An aspartate on one helix of the target, flanked by leucines and other acidic side chains, lies at the center of the site examined here. The target is the ATP-cone domain of the transcriptional repressor NrdR from Desulfatibacillum aliphaticivorans, and the binder is a nanobody. All structures and binding effects below are model predictions, and experiments might show otherwise.

Target sequence: LVIIKKDGRREVFNGEKVRAGMLRACEKRNISVHVIDEFIEQLERDLRETGEKEVPSHQVGEAIMNKLHELDDVAYVRFASVYREFKHVND

Starting nanobody: EVQLVESGGGLVQAGGSLGLSCSASGLTVSAYRMGWYRQAPGKQREFVARIGIFGTTNYADTVKGRFTISRDNAKNTVYLQMNSLKPEDTAVYYCSSEISRSNTYWGQGTLVTVSS

The predicted pose of the binder on its target:
Amino acid sequence: LVIIKKDGRREVFNGEKVRAGMLRACEKRNISVHVIDEFIEQLERDLRETGEKEVPSHQVGEAIMNKLHELDDVAYVRFASVYREFKHVND
Amino acid sequence: EVQLVESGGGLVQAGGSLGLSCSASGLTVSAYRMGWYRQAPGKQREFVARIGIFGTTNYADTVKGRFTISRDNAKNTVYLQMNSLKPEDTAVYYCSSEISRSNTYWGQGTLVTVSS
Repeated sequence: LVIIKKDGRREVFNGEKVRAGMLRACEKRNISVHVIDEFIEQLERDLRETGEKEVPSHQVGEAIMNKLHELDDVAYVRFASVYREFKHVND
Repeated sequence: EVQLVESGGGLVQAGGSLGLSCSASGLTVSAYRMGWYRQAPGKQREFVARIGIFGTTNYADTVKGRFTISRDNAKNTVYLQMNSLKPEDTAVYYCSSEISRSNTYWGQGTLVTVSS
């Protein structure tokens, strides 16, 4: 499973890296780790179902932001403010 | 509470087109695997289309090239555009949201009847 980085460098998808970033955004926000783990499982499932296609890193970032926005506005803003490598920030 | 409400079903002539909508509340459609399934009388519910978290679409072989799943994140709605309809497309169509590997929410369904 491969993720295309914005600068053209390829990196294997790392669910633990995504988990760590989401947990950091949710610090002190009363959001269950179980919810984060379920989301990552579904994200990994989608990546596998698209076969061996490479996924642009901005799409991974957008998926994470959409989930965080559903969960908590503060977590969403925290993640968006530091999440440059997955998306060009317009917000 | 998660609610999925389908609309747009009705009677249509073979060869015609029909668009279905699934309005969601209690979840954000772009954060989940969303899909459409259908069930004809006396048959098992079968997969029609799915749009994943990344926006990747998958279709049952019987509908490829004729049906298109899409979503509008601003309206929190998932769509199924059905073209070149056939009598065998007659079924109740259900919207689905996969919350986890073992937990899927379903709508009440909307009836599509395709007459010859």

Residues are numbered sequentially along each chain, not by an antibody scheme. The nanobody's CDR1 loop lies against the target's Asn66, Lys67 and Glu70. CDR2 covers the central Asp46 and its hydrophobic neighbors, while CDR3 reaches the target's Glu41, Gln42 and Arg45. Each round mutates the running best, initially the starting nanobody, and is judged against it.

Round 1 changes serine 30 to glycine and phenylalanine 54 to aspartate. The serine, in CDR1, hydrogen-bonds to the target's Asn66, and the phenylalanine, in CDR2, rests on Leu43, Asp46, Leu47, Val55, Gln59 and Val60. The pair is predicted to impair binding severely, and no reliable binding mode emerges. A carboxylate on a hydrophobic patch beside the target's Asp46 is a plausible cause, although the lost serine may contribute.

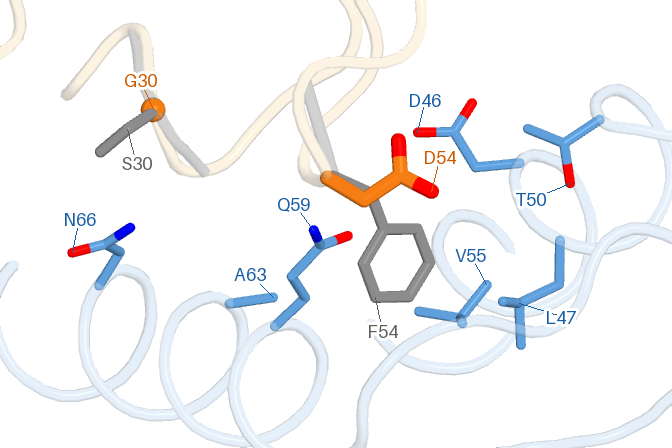
Serine 30 to glycine and phenylalanine 54 to aspartate, overlaid on the earlier pose near the target's Asn66, Asp46 and Leu47, with old side chains gray, new ones orange and target residues blue. In every panel, a dashed line is a polar contact in that particular model; a bond that most other predictions lack is treated as absent in the text.

Round 2 mutates threonine 28 to valine in CDR1, where the threonine packs against the target's Glu70 and forms a backbone hydrogen bond with it. The mutation is predicted to be damaging. Valine keeps both interactions, so the contacts do not explain the loss. A hydroxyl may simply suit this charged neighborhood better than a methyl.

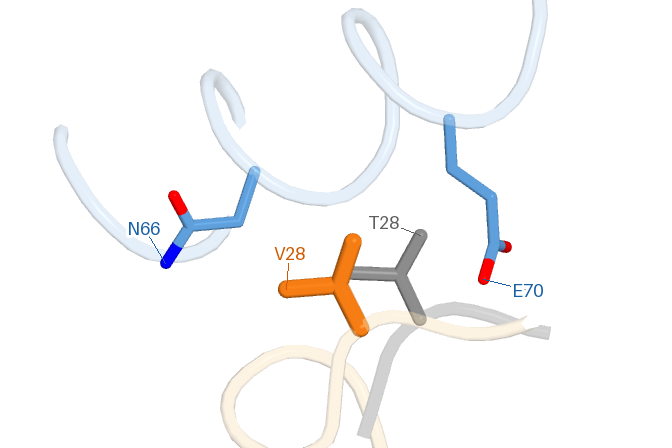
Threonine 28 to valine, beside the target's Asn66 and Glu70.

Round 3 changes the neighboring leucine 27 to tyrosine. The leucine only grazes the target's Glu70. Binding is predicted to be greatly impaired, and the model cannot place the nanobody with confidence. Since the leucine offers the target so little, its role may be to support the shape of CDR1.

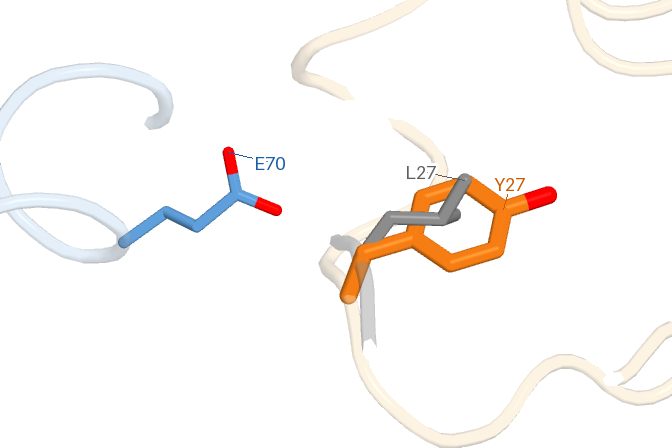
Leucine 27 to tyrosine, near the target's Glu70.

Round 4 takes phenylalanine 54 to valine, replacing the ring that spans the target's hydrophobic patch from Leu43 to Val60. This is predicted to improve binding, and the variant becomes the running best. Val54 gives up packing on Leu43 and Asp46 but still meets Leu47, Val55, Gln59 and Val60, and it gains a backbone hydrogen bond to Asp46. A compact hydrophobic group probably lets the loop settle more comfortably.

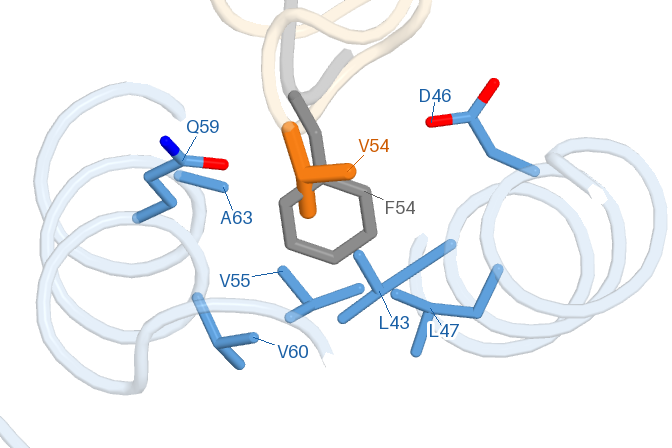
Phenylalanine 54 to valine, among the target's Asp46, Leu47, Val55, Gln59 and Val60.

In round 5, the mutation is arginine 50 to asparagine, at a CDR2 position that forms a salt bridge with the target's Glu49. It is predicted to impair binding. Asn50 makes no lasting contact, presumably because it has neither the reach nor the charge to engage the glutamate.

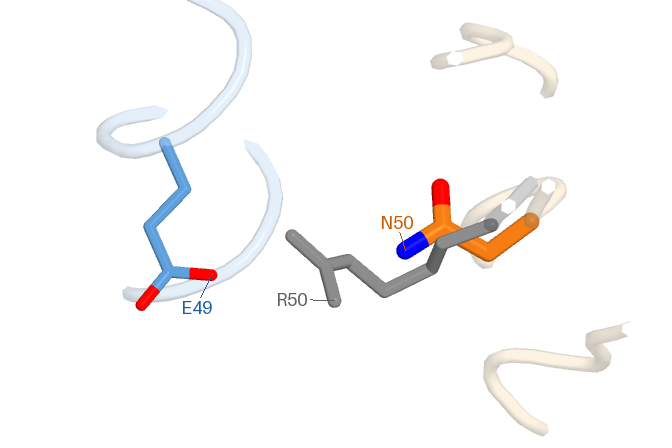
Arginine 50 to asparagine, opposite the target's Glu49.

Round 6 changes threonine 57 to isoleucine, at a CDR2 position with no consistent target contact. The mutation is predicted to be tolerated, with no clear gain, and is not kept. Isoleucine likewise stays clear of the target, and the loss of packing between the binder's Val54 and the target's Val60 has no evident cost.

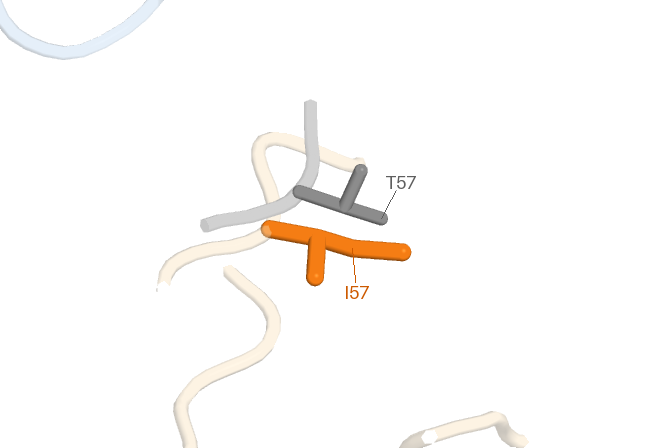
Threonine 57 to isoleucine, with no target residue close enough to draw.

Round 7 combines threonine 28 to isoleucine with valine 54 to threonine. The former residue contacts the target's Glu70, and the latter sits on its hydrophobic patch. Together the mutations are predicted to be damaging. Ile28 preserves the Glu70 contacts, whereas Thr54 retains only the backbone hydrogen bond to Asp46. New contacts from the binder's Ala31 to Glu70 and Ile99 to Gln42 do not compensate. Lost hydrophobic packing is a likely cause, but round 2 suggests that replacing Thr28 also costs something.

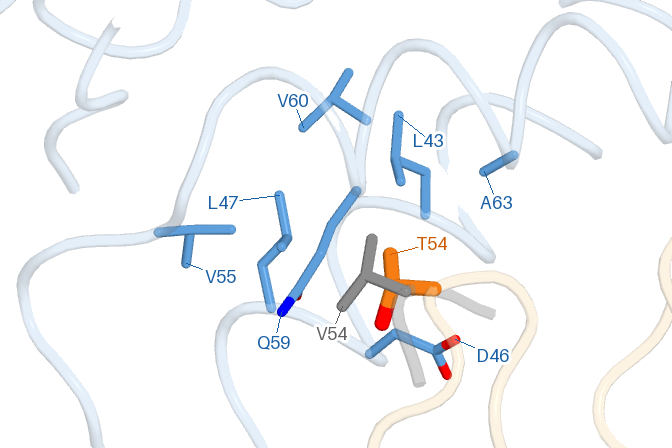
Valine 54 to threonine, near the target's Asp46, Leu47, Val55 and Val60.

Round 8 mutates valine 54 to serine alone, at the same contact with the target's Leu47, Val55, Gln59 and Val60. The change is predicted to be highly damaging, leaving no dependable pose. Valine's advantage over phenylalanine therefore seems to require hydrophobic character as well as smaller size.

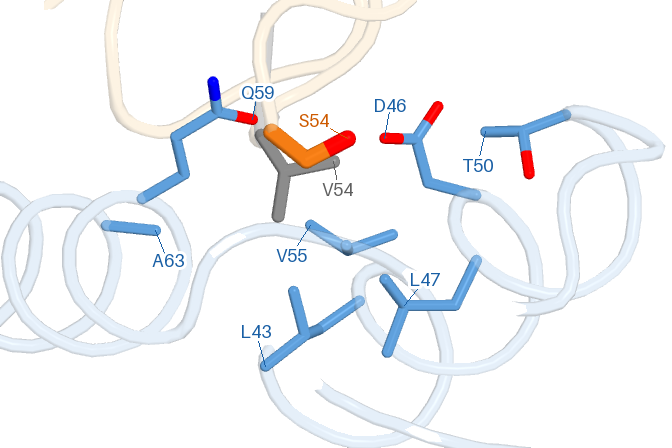
Valine 54 to serine, overlaid on the earlier pose near the target's Leu47, Val55 and Gln59.

Round 9 pairs tyrosine 32 to methionine in CDR1 with glycine 52 to arginine in CDR2. The tyrosine hydrogen-bonds to the target's Lys67 and Glu70, while the glycine scarcely reaches Asp46. The combination is predicted to impair binding sharply. Met32 merely brushes Lys67, and Arg52 lies against Asp46, Glu49 and Thr50 without forming a salt bridge. The lost tyrosine hydrogen bonds could explain the result, but the two effects cannot be separated.

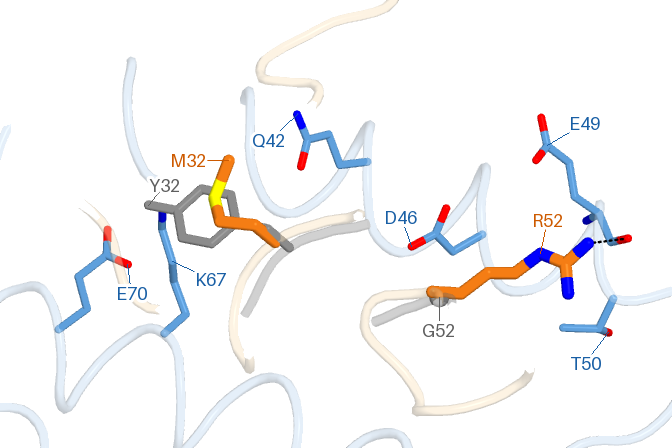
Glycine 52 to arginine and tyrosine 32 to methionine, with the target's Asp46, Glu49, Thr50, Lys67 and Glu70.

Round 10 changes glutamate 98 to lysine in CDR3, where the glutamate forms a salt bridge with the target's Arg45. The reversal is predicted to be very damaging. Lys98 makes only a glancing contact with Gln42, and the binder's Ile53 loses its packing on Ala63. Repulsion is a reasonable explanation, since the binder's Arg33 already places a positive charge near the target's Arg45.

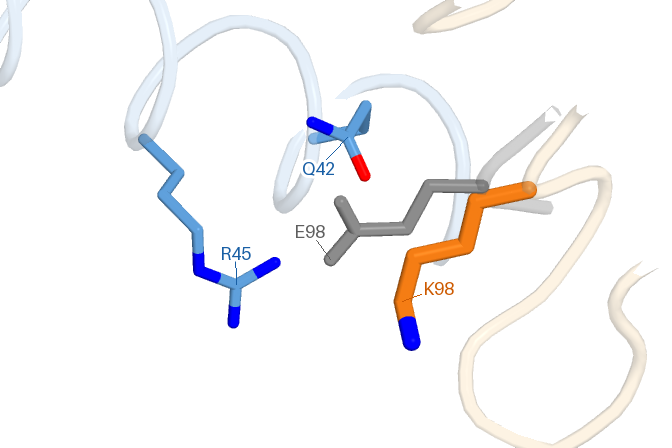
Glutamate 98 to lysine, near the target's Gln42 and Arg45.

Round 11 takes serine 100 to tyrosine. In the running best, this CDR3 serine lightly touches the target's Glu38 and Gln42. Binding is predicted to be strongly impaired. Tyr100 packs on Glu38, and the binder's Glu98 gains a backbone hydrogen bond to Gln42, so the contacts offer no explanation. The ring may be difficult for the loop to accommodate.

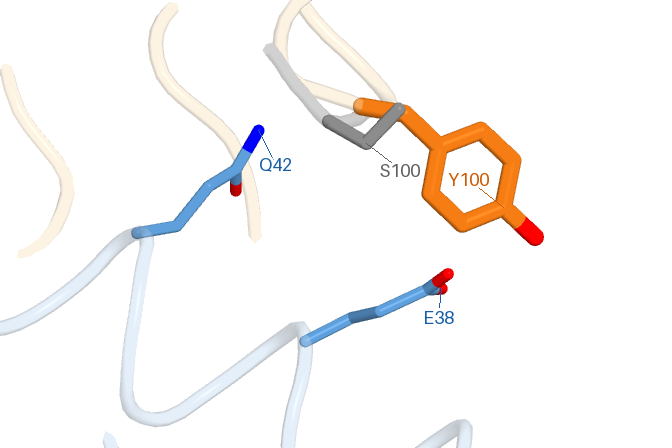
Serine 100 to tyrosine, beside the target's Glu38 and Gln42.

Round 12 mutates alanine 31 to glutamine, replacing a CDR1 methyl group that rests on the target's Lys67. This is predicted to impair binding severely. Gln31 hydrogen-bonds to the backbone of Asn66 and packs on Glu70, but the binder's Thr28 loses its hold on Glu70 and Ser30 its packing on Asn66. The long polar side chain appears to gain contacts at its neighbors' expense.

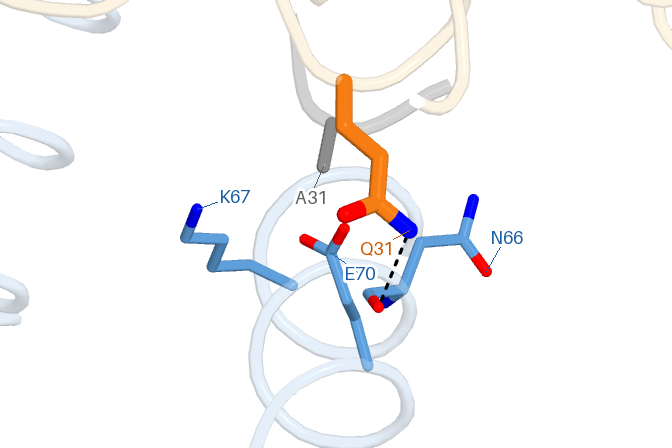
Alanine 31 to glutamine, with the target's Asn66, Lys67 and Glu70.

Round 13 changes glycine 52 to phenylalanine, where the glycine makes only marginal contact with the target's Asp46. The mutation is predicted to be advantageous and joins Val54 in the running best. The ring covers Asp46, Glu49 and Thr50, although the binder's Val54 loses packing on Val60, and its Thr56 on Thr50. Phe52 probably fills vacant space against the helix. Arginine reached the same residues in round 9, but its charge, its flexibility or the accompanying mutation may have offset any benefit.

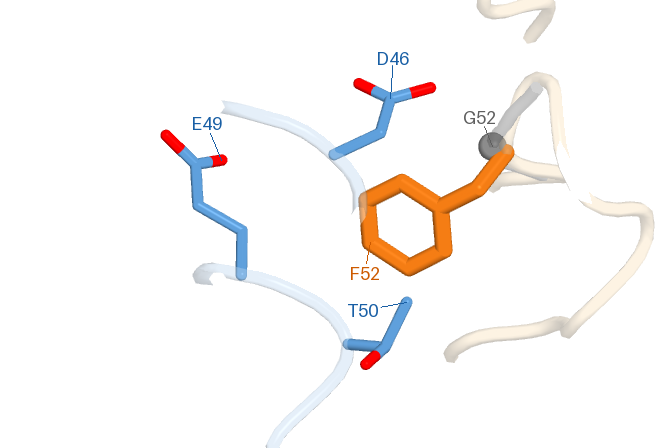
Glycine 52 to phenylalanine, against the target's Asp46, Glu49 and Thr50.

Round 14 introduces threonine 56 to isoleucine and threonine 57 to proline in CDR2. Thr56 now only skims the target's Thr50, Glu52 and Gln59, and Thr57 has no persistent contact. The pair is predicted to improve binding, and both mutations are carried forward. Ile56 packs on the target's Thr50 and Val55, and the binder's Val54 regains Val60. Pro57 stays away from the target but may stiffen the loop, so the gain could come from either mutation or both.

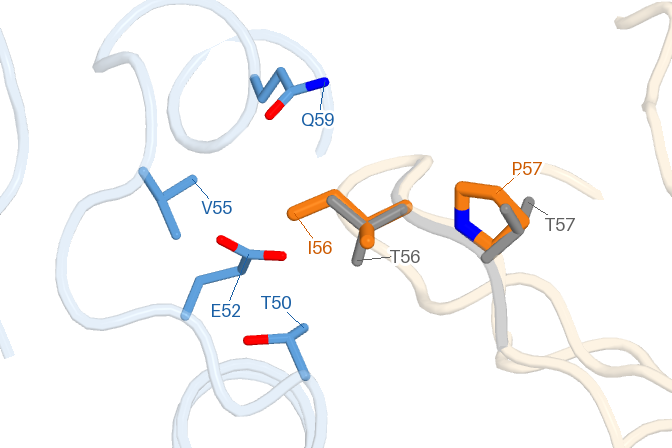
Threonine 56 to isoleucine and threonine 57 to proline, near the target's Thr50, Glu52, Val55 and Gln59.

Round 15 combines alanine 31 to isoleucine with glutamate 98 to leucine, whose partners on the target are Lys67 and Arg45, respectively. The pair is predicted to be tolerated, and the running best stands. Ile31 spreads across Asn66, Lys67 and Glu70, while the binder's Thr28 loses Glu70 and Tyr32 its hydrogen bond to Lys67. Leu98 hardly reaches Arg45. Broader nonpolar packing may balance the losses in CDR1, a compensation that glutamine seemingly could not provide.

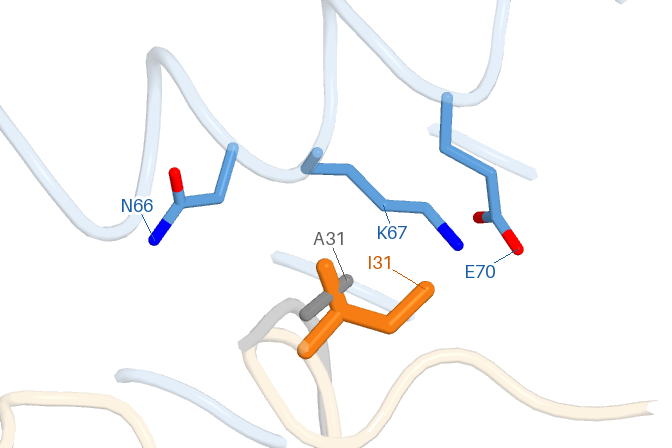
Alanine 31 to isoleucine, with the target's Asn66, Lys67 and Glu70.

Round 16 changes alanine 31 to serine and isoleucine 53 to leucine. The alanine rests on the target's Lys67, and the isoleucine, in CDR2, packs on Phe39, Gln42 and Asp46. These mutations are predicted to impair binding. Ser31 keeps Lys67 and adds a hydrogen bond to the backbone of Asn66. Leu53 keeps its backbone hydrogen bond to Asp46 but exchanges Phe39 for Leu43. Either the altered packing or the polarity at position 31 could be responsible.

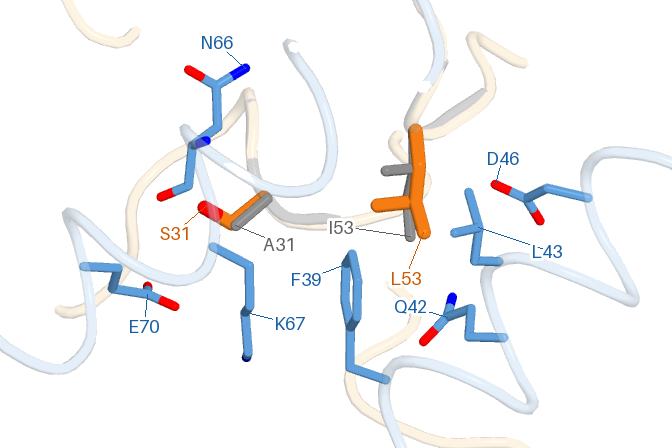
Isoleucine 53 to leucine and alanine 31 to serine, with the target's Phe39, Leu43, Asp46, Asn66 and Lys67.

Round 17 mutates glutamate 98 to serine, removing the carboxylate that pairs with the target's Arg45. The effect on binding is predicted to be neutral, and the glutamate is retained. Ser98 only brushes Gln42. The salt bridge thus appears dispensable, which suggests that lysine's penalty arose mainly from its positive charge.

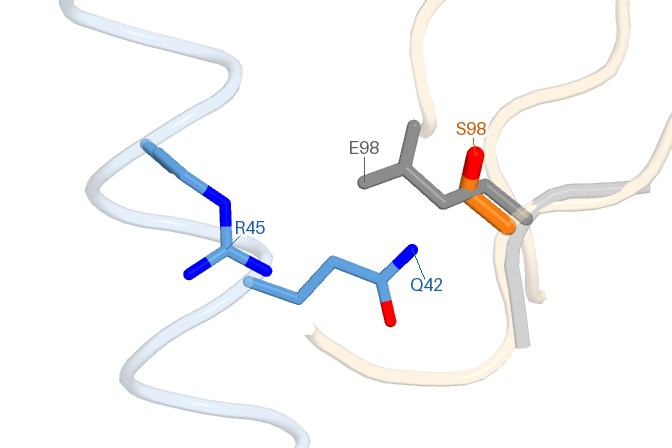
Glutamate 98 to serine, near the target's Gln42 and Arg45.

The best design overall is that of round 14, carrying Phe52, Val54, Ile56 and Pro57, all in CDR2. It has a confidently modelled interface and is predicted to bind much better than the starting nanobody.

Final sequence: EVQLVESGGGLVQAGGSLGLSCSASGLTVSAYRMGWYRQAPGKQREFVARIFIVGIPNYADTVKGRFTISRDNAKNTVYLQMNSLKPEDTAVYYCSSEISRSNTYWGQGTLVTVSS

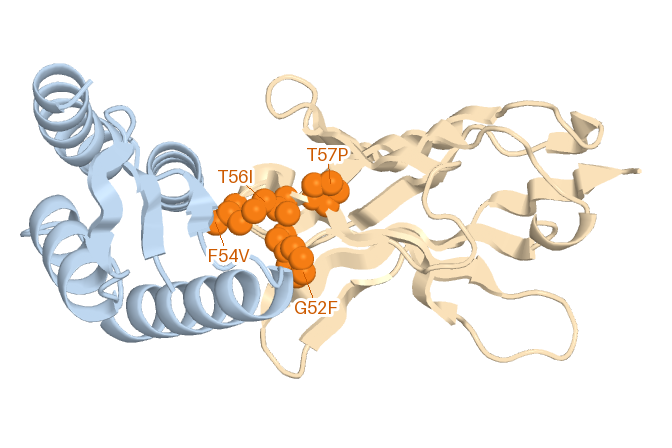
The final complex, with the target pale blue, the binder pale orange and side chains that differ from the start as orange spheres.

Against this target, the predictions favor a hydrophobic CDR2 bordered by polar contacts. The binder's position 52 suits an aromatic ring over the target's Asp46, Glu49 and Thr50, and position 54 a compact nonpolar side chain against Leu47, Gln59 and Val60. The preferred design keeps Ile53 on the target's Phe39 and places Ile56, accompanied by Pro57, on Thr50 and Val55. Around this core, the binder's Arg33 pairs with Asp46 and Glu49, and Thr28 and Tyr32 engage Glu70. Arg50 is also worth retaining, though its salt bridge is absent from the final model.

The predictions disfavor polar side chains at the binder's position 54, tyrosine at 27 or 100, and glutamine at 31, where alanine suffices. Position 98 can be acidic or neutral, but a positive charge facing the target's Arg45 is best avoided.